# Substitutions in a minibinder against UPF0102 protein E4H20_04525

A loop leucine, flanked by a glutamate and a methionine, marks this site on the target, UPF0102 protein E4H20_04525 from Spirochaetota.

Target sequence: MAENTAAAWLESSGWRLVARNWRKGPGEIDIVATRGGELAFVEVKRVDAFGVEALSASVGPVKRRRIVETAKLFLVYHREFELMAPRFDVIAIRGDAIIRYLERAFSEHT

Starting binder, 65 residues: NLKALLKLFGEKKAKIRRMERRVKRLGKEAPKGTKKGRAEYEKTKRQLKNLKGRKNVVRDVIKKQ

Predicted starting complex, target first:
Amino acid sequence: MAENTAAAWLESSGWRLVARNWRKGPGEIDIVATRGGELAFVEVKRVDAFGVEALSASVGPVKRRRIVETAKLFLVYHREFELMAPRFDVIAIRGDAIIRYLERAFSEHT
Amino acid sequence: NLKALLKLFGEKKAKIRRMERRVKRLGKEAPKGTKKGRAEYEKTKRQLKNLKGRKNVVRDVIKKQ
């Protein structure tokens, strides 16, 4: 399952998983993770082809807005993270493998 | 639940006031302090900005009630 593969990879990379499949308001966050004072909201995408441009476009403006708004609610209700700046990452999975990790793939204003 | 949101808003406002005092104190010390002290000042300012943003989100949720 692609999400489980992404979660294991993040843990092996030093991230502590805070939440998975967190829903409130307009959308859902696949994985929330923290590492060294950073808080990442991670979207997991299954892909069948290579392509940096294809991957970067895979999370469109509507989905980006939903993820950002959901993350804002997460930060309001999770006081332990209320001082942190969020980042929005994308992990691409093919089969059982991470083929790409896009750090800071988008932001609230892009 | 409106009561819970108003309580949360008040709690964030109180924490913001405490952090504003800390930022002012750190700001007086930063010009004559260490590199680490100056970094702490800048970090605390960023954290305060983030917390103010969270208070504003709570306010916006309340307004939709």

Both helices of the binder meet that leucine, Leu83, and the second also crosses a target helix bearing Lys72, Leu75 and Val76. All structures and outcomes here come from computation rather than measurement. Substitutions are always in the binder, and each variant is compared with the baseline, the best design so far.

## Valine 57 to isoleucine

Q: Binder Val57 rests against target Lys72 and Val76. Is isoleucine predicted to be a gain-of-affinity substitution?

A: No, predicted affinity falls sharply. The variant has no reliable placement on the target; the extra methyl group may fit poorly in this particular arrangement.

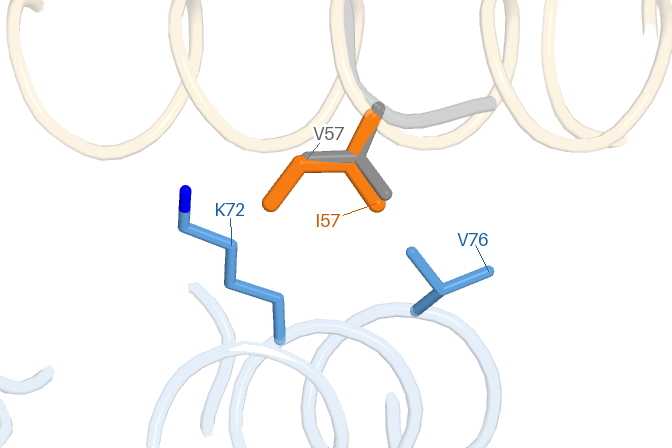
Valine 57 to isoleucine beside Lys72 and Val76, with the old side chain gray, the new one orange and target residues blue. Only one of the repeated predictions is pictured each time, with dashes for its possible hydrogen bonds; the text goes by what most predictions agree on, which may be fewer bonds.

## Lysine 15 to phenylalanine, proline 31 to alanine, arginine 54 to tyrosine

Q: Lys15 forms a salt bridge with target Glu82 and touches Leu83. Pro31 has no steady partner. Arg54 meets target Leu75 and Glu82 and hydrogen-bonds to the Glu82 and Met84 backbones. Is this variant a predicted downgrade?

A: No, an upgrade, and it becomes the baseline. Phe15 lies against Glu82 and Leu83, while Ala31 stays uninvolved. Tyr54 contacts Leu75, Arg79 and Glu82 and hydrogen-bonds to the Leu75 backbone. The rings plausibly cover more nonpolar surface, though no substitution can be credited alone.

Elsewhere, binder Val57 and Val58 lose their packing against target Val76, and Val57 gains Leu75. Binder Asp60 now pairs with target Lys72 but sits near the like-charged Glu108.

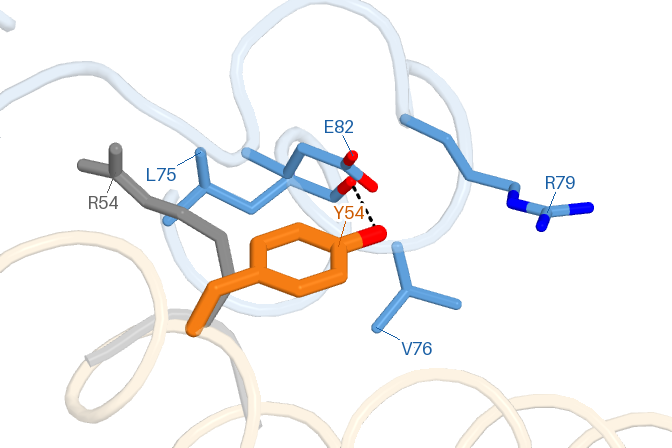
Arginine 54 to tyrosine near target Leu75, Val76, Arg79 and Glu82, with the old binder overlaid on the new pose.

## Leucine 5 to methionine, valine 61 to aspartate, lysine 64 to alanine

Q: Leu5 grazes target Val76, Val61 contacts Lys72 and Val76, and Lys64 pairs with Glu69. True or false: these substitutions weaken predicted binding.

A: True, greatly. No dependable complex emerges. Putting a charge on a nonpolar patch and removing a salt bridge could both contribute.

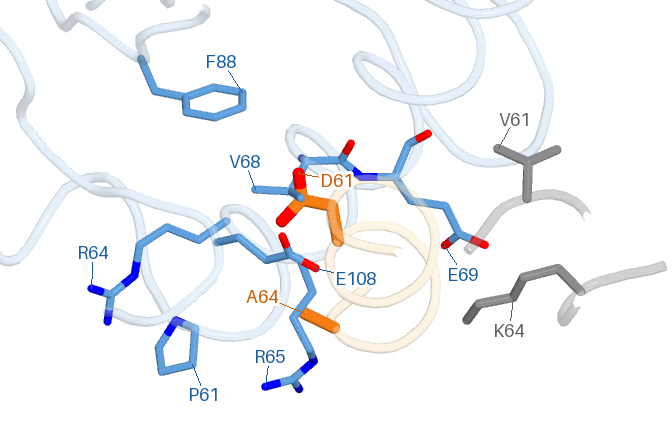
Valine 61 to aspartate and lysine 64 to alanine, overlaid on the earlier pose near target Arg65, Val68, Glu69 and Glu108.

## Valine 57 to isoleucine, alongside Phe15 and Tyr54

Q: Val57 now touches target Lys72 and Leu75. With isoleucine here, would the binder be expected to hold on more firmly?

A: Yes, more firmly in the prediction, and this becomes the baseline. Ile57 keeps only Lys72, so the contacts do not explain the gain. The same substitution fails in the starting design, suggesting that its value depends on how the helix sits.

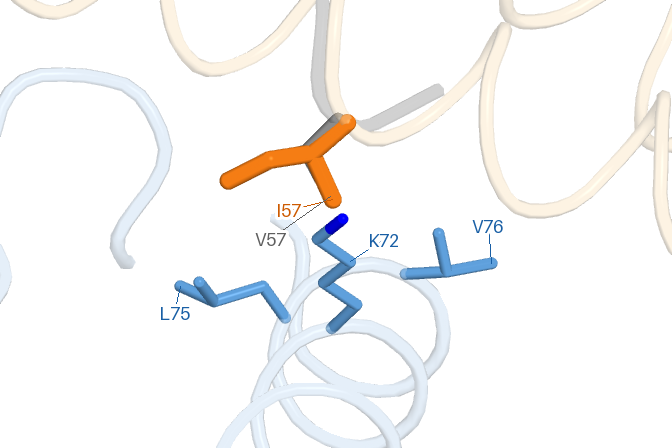
Valine 57 to isoleucine beside target Lys72, Leu75 and Val76.

## Glutamine 47 to methionine, tyrosine 54 to methionine, lysine 64 to threonine

Q: Gln47 touches target Leu83, and Lys64 now only brushes Glu69. Tyr54 contacts target Leu75 and Glu82, hydrogen-bonding to the Leu75 backbone. Is predicted binding preserved?

A: No, it is greatly reduced, and the binder's position becomes uncertain. Methionine lacks tyrosine's ring and hydroxyl, one possible cause among three changes.

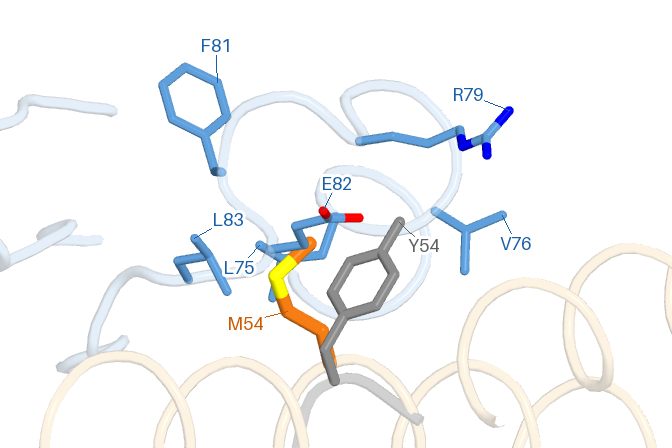
Tyrosine 54 to methionine, overlaid on the earlier pose near target Leu75, Arg79 and Glu82.

## Leucine 51 to phenylalanine

Q: Leu51 sits against target Glu82 and Leu83. Which is predicted to bind more strongly, variant or baseline?

A: The baseline, by far. Phe51 keeps both partners, so lost contacts are not the explanation. A rigid ring may suit this space less well than leucine's compact branch.

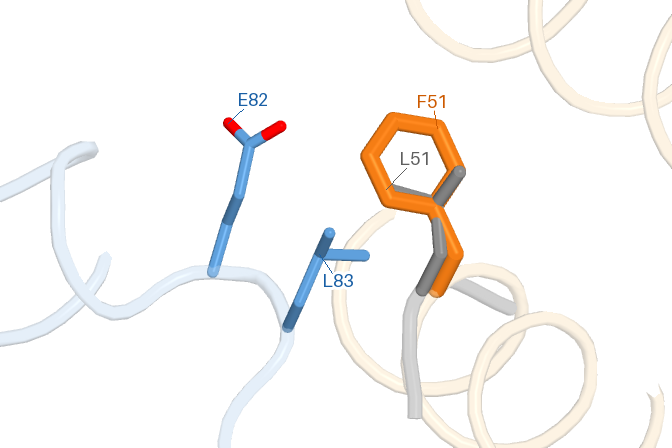
Leucine 51 to phenylalanine beside target Glu82 and Leu83.

## Phenylalanine 15 to tryptophan

Q: Phe15 covers target Glu82 and Leu83. Does tryptophan bring a predicted gain in affinity?

A: No, it reduces predicted affinity. Trp15 keeps both partners, but binder Leu51 loses Glu82, hinting that the larger ring disturbs neighboring packing.

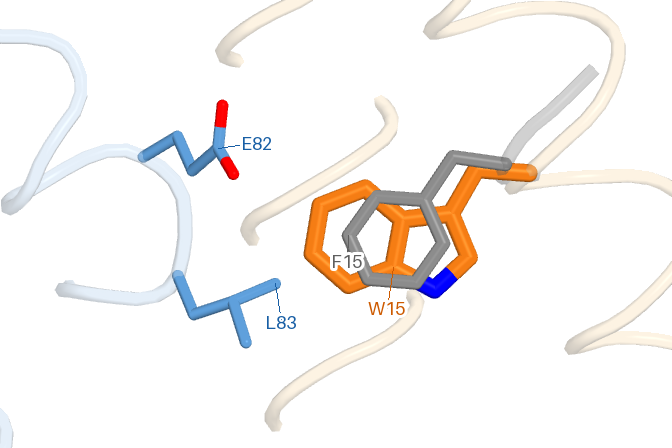
Phenylalanine 15 to tryptophan beside target Glu82 and Leu83.

## Leucine 8 to isoleucine, valine 58 to methionine, aspartate 60 to tyrosine

Q: Leu8 leans on target Arg79, Val58 skims Val76, and Asp60 pairs with Lys72 near Glu108. Should this variant count as a predicted downgrade?

A: Yes, a large one, without a trustworthy binding arrangement. Losing the salt bridge may outweigh any relief from charge repulsion, but the other substitutions could also be responsible.

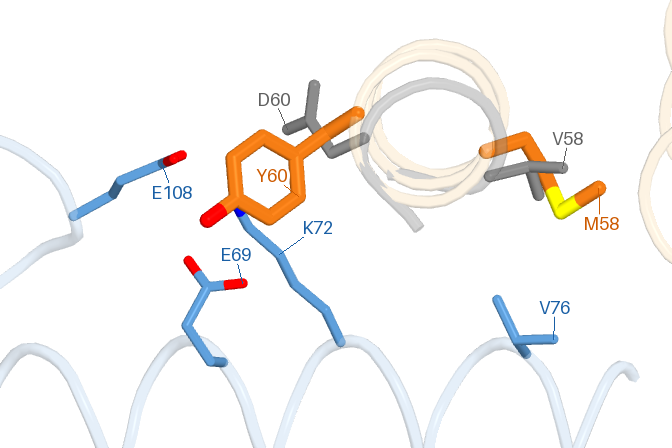
Aspartate 60 to tyrosine and valine 58 to methionine, overlaid on the earlier pose near target Lys72, Val76 and Glu108.

## Leucine 5 to isoleucine, glutamine 47 to glutamate, tyrosine 54 to phenylalanine

Q: Leu5 grazes target Val76, Gln47 touches Leu83, and Tyr54 hydrogen-bonds to Leu75. True or false: this variant is a weaker binder in the model.

A: True, much weaker, and it cannot be placed reliably. The added charge and the missing hydroxyl are both suspects.

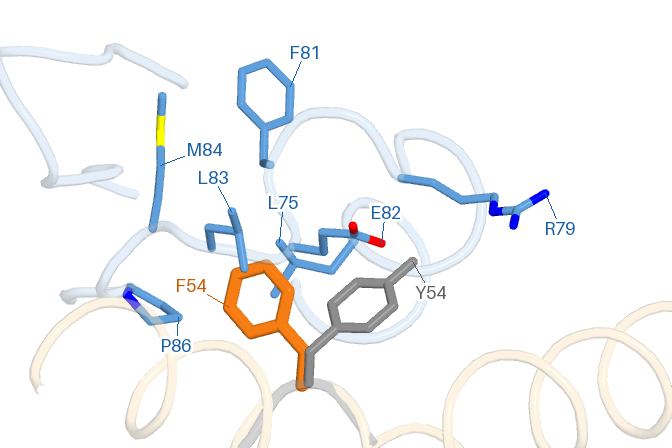
Tyrosine 54 to phenylalanine, overlaid on the earlier pose near target Leu75, Arg79 and Glu82.

## Asparagine 50 to leucine

Q: Asn50 hydrogen-bonds to the target's Leu83 backbone and contacts Leu83, Met84 and Ala85. Would leucine give a firmer predicted hold?

A: No, a far looser one, with no well-defined complex. Leucine is similar in size, but its side chain cannot hydrogen-bond, probably leaving a backbone group without a partner.

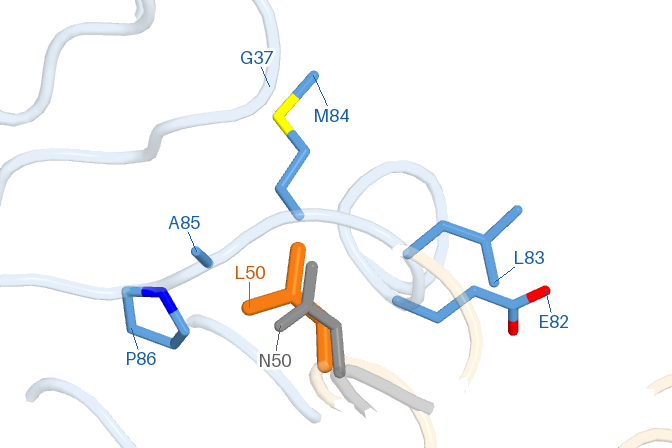
Asparagine 50 to leucine, overlaid on the earlier pose near target Leu83, Met84 and Ala85.

## Leucine 5 to tyrosine, phenylalanine 15 to leucine, aspartate 60 to glycine

Q: Leu5 skims target Val76, Phe15 covers Glu82 and Leu83, and Asp60 pairs with Lys72. Does predicted binding survive these substitutions?

A: No, it drops steeply. Tyr5 settles against Val76, but Leu15 only brushes Glu82, and Gly60 has no steady partner. Binder Lys12 gains packing against Glu82, while binder Val61 loses Lys72 and Leu73. The losses at both loop and helix seem to outweigh the gains.

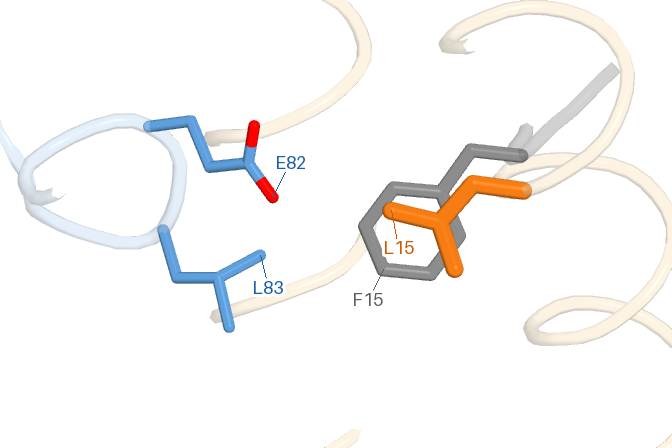
Phenylalanine 15 to leucine beside target Glu82 and Leu83.

## Asparagine 50 to histidine

Q: Asn50 lies along target Leu83, Met84 and Ala85, hydrogen-bonded to the Leu83 backbone. How does histidine rank against the baseline?

A: The baseline is predicted to bind more strongly. His50 keeps all three neighbors but loses the hydrogen bond. Being polar, it may be less costly than leucine, yet it apparently lacks asparagine's geometry.

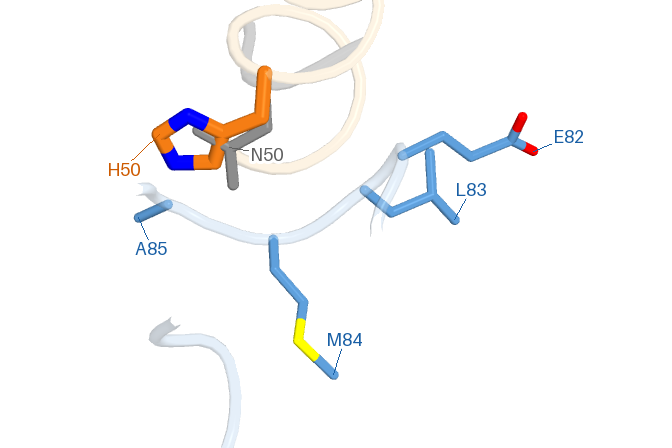
Asparagine 50 to histidine beside target Glu82, Leu83, Met84 and Ala85.

## Valine 58 to serine

Q: Val58 makes glancing contact with target Val76. Is serine expected to increase affinity?

A: No, predicted affinity falls sharply, and the docking becomes uncertain. So faint a contact hardly explains this; valine may help support the binder's own fold.

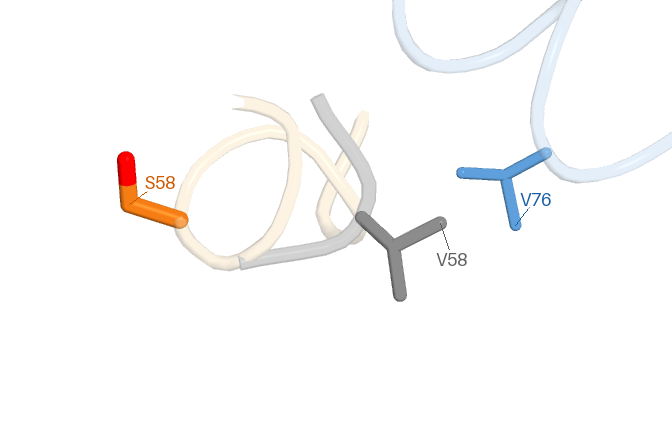
Valine 58 to serine, overlaid on the earlier pose beside target Val76.

## Glutamine 47 to glutamate

Q: Gln47 rests against target Leu83. Is glutamate a step down in the prediction?

A: Yes, a long step down, although Glu47 still touches Leu83. The shape is nearly identical, so charge is the likely problem beside a nonpolar residue and the target's acidic Glu82. This substitution could also account for the earlier loss in the variant containing it.

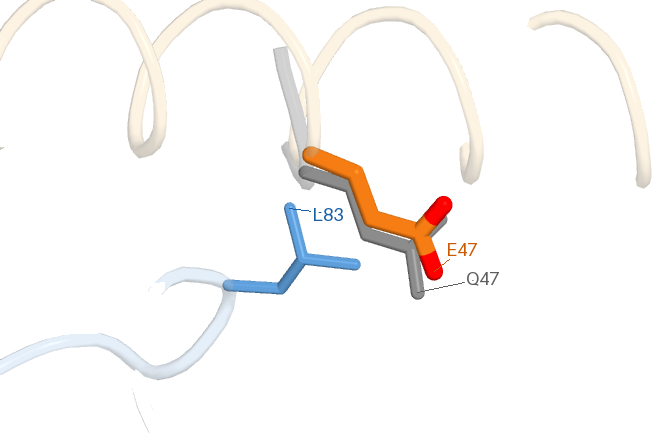
Glutamine 47 to glutamate beside target Leu83.

## Glutamate 11 to lysine, tyrosine 54 to phenylalanine, lysine 64 to isoleucine

Q: Glu11 forms a salt bridge with target Arg79, Tyr54 hydrogen-bonds to Leu75, and Lys64 brushes Glu69. True or false: predicted binding weakens.

A: True, severely. Lys11 and Ile64 find no steady partners. Phe54 contacts Leu75, Arg79 and Glu82 without the hydrogen bond. Either lost polar link could matter, and Arg79 may repel the new lysine.

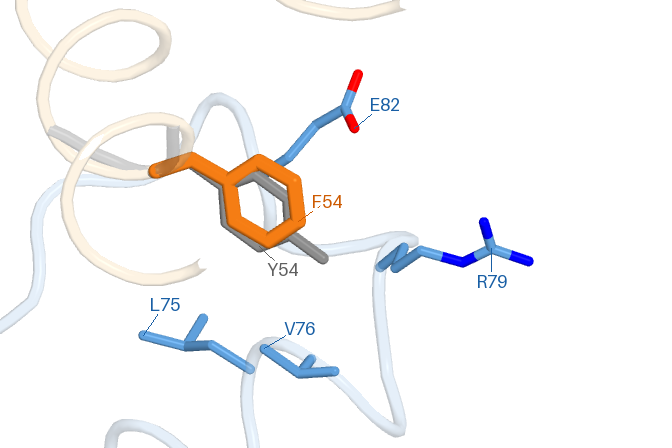
Tyrosine 54 to phenylalanine beside target Leu75, Val76, Arg79 and Glu82.

## Glutamate 11 to alanine, leucine 51 to histidine, tyrosine 54 to phenylalanine

Q: Glu11 pairs with target Arg79, Leu51 meets Glu82 and Leu83, and Tyr54 spans Leu75 and Glu82. Would this variant grip more firmly in the model?

A: No, far less firmly. Ala11 loses its partner, His51 keeps only Leu83, and Phe54 only Glu82. Binder Asn50 also loses Met84 and Ala85, suggesting a general loosening around the loop.

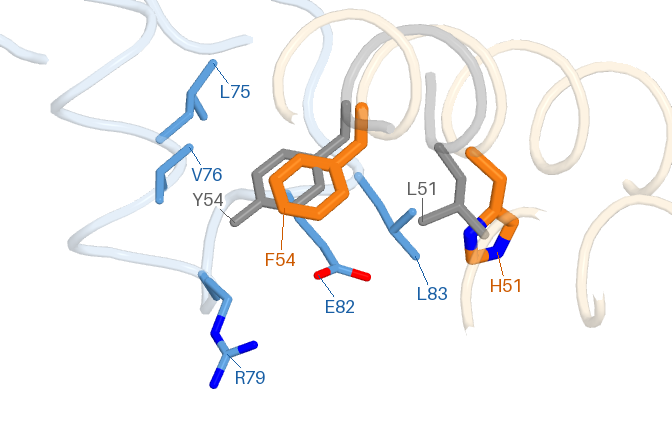
Tyrosine 54 to phenylalanine and leucine 51 to histidine near target Leu75, Glu82 and Leu83.

## Glutamine 47 to tryptophan, tyrosine 54 to lysine, valine 61 to leucine

Q: Gln47 touches target Leu83, Tyr54 contacts Leu75 and Glu82, and Val61 meets Lys72, Leu73 and Val76. Is predicted binding maintained?

A: No, it is greatly reduced, leaving no credible placement. Added bulk at positions 47 and 61, or lysine near the target's positive Arg79, could be responsible.

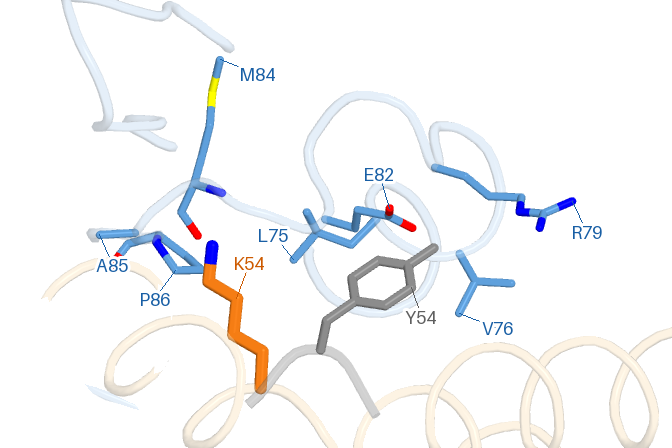
Tyrosine 54 to lysine, overlaid on the earlier pose near target Leu75, Arg79 and Glu82.

## What the target wants from a binder

The best design carries lysine 15 to phenylalanine, proline 31 to alanine, arginine 54 to tyrosine and valine 57 to isoleucine. It is predicted to bind far better than the start, with a confidently modelled interface.

Final binder: NLKALLKLFGEKKAFIRRMERRVKRLGKEAAKGTKKGRAEYEKTKRQLKNLKGYKNIVRDVIKKQ

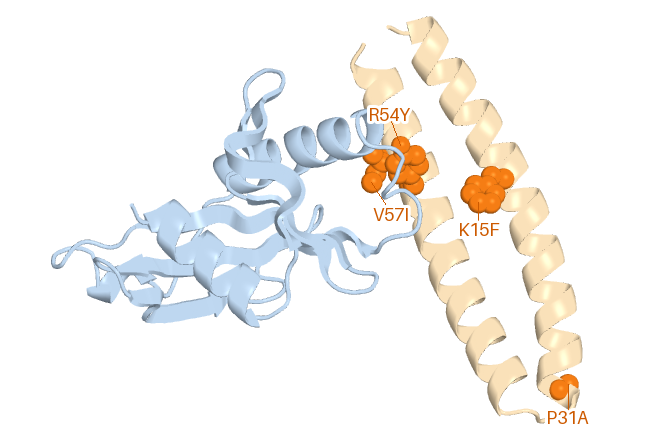
The final complex, with the target pale blue, the binder pale orange and side chains that differ from the start as orange spheres.

Around target Glu82 and Leu83, the predictions favor phenylalanine at binder position 15, leucine at 51, neutral glutamine at 47, and asparagine at 50 for its backbone hydrogen bond. Along the target helix, they favor valine at 58 and, once the earlier three substitutions are present, isoleucine at 57.

They also favor keeping binder Tyr54 bonded to the Leu75 backbone, compact Val61 against the helix, and acidic Glu11 and Asp60 opposite target Arg79 and Lys72. That advice is less certain, because these positions change only in combinations.

The predictions argue against larger side chains at 15 and 51, negative charge at 47, serine at 58, and giving up the hydrogen bond at 50.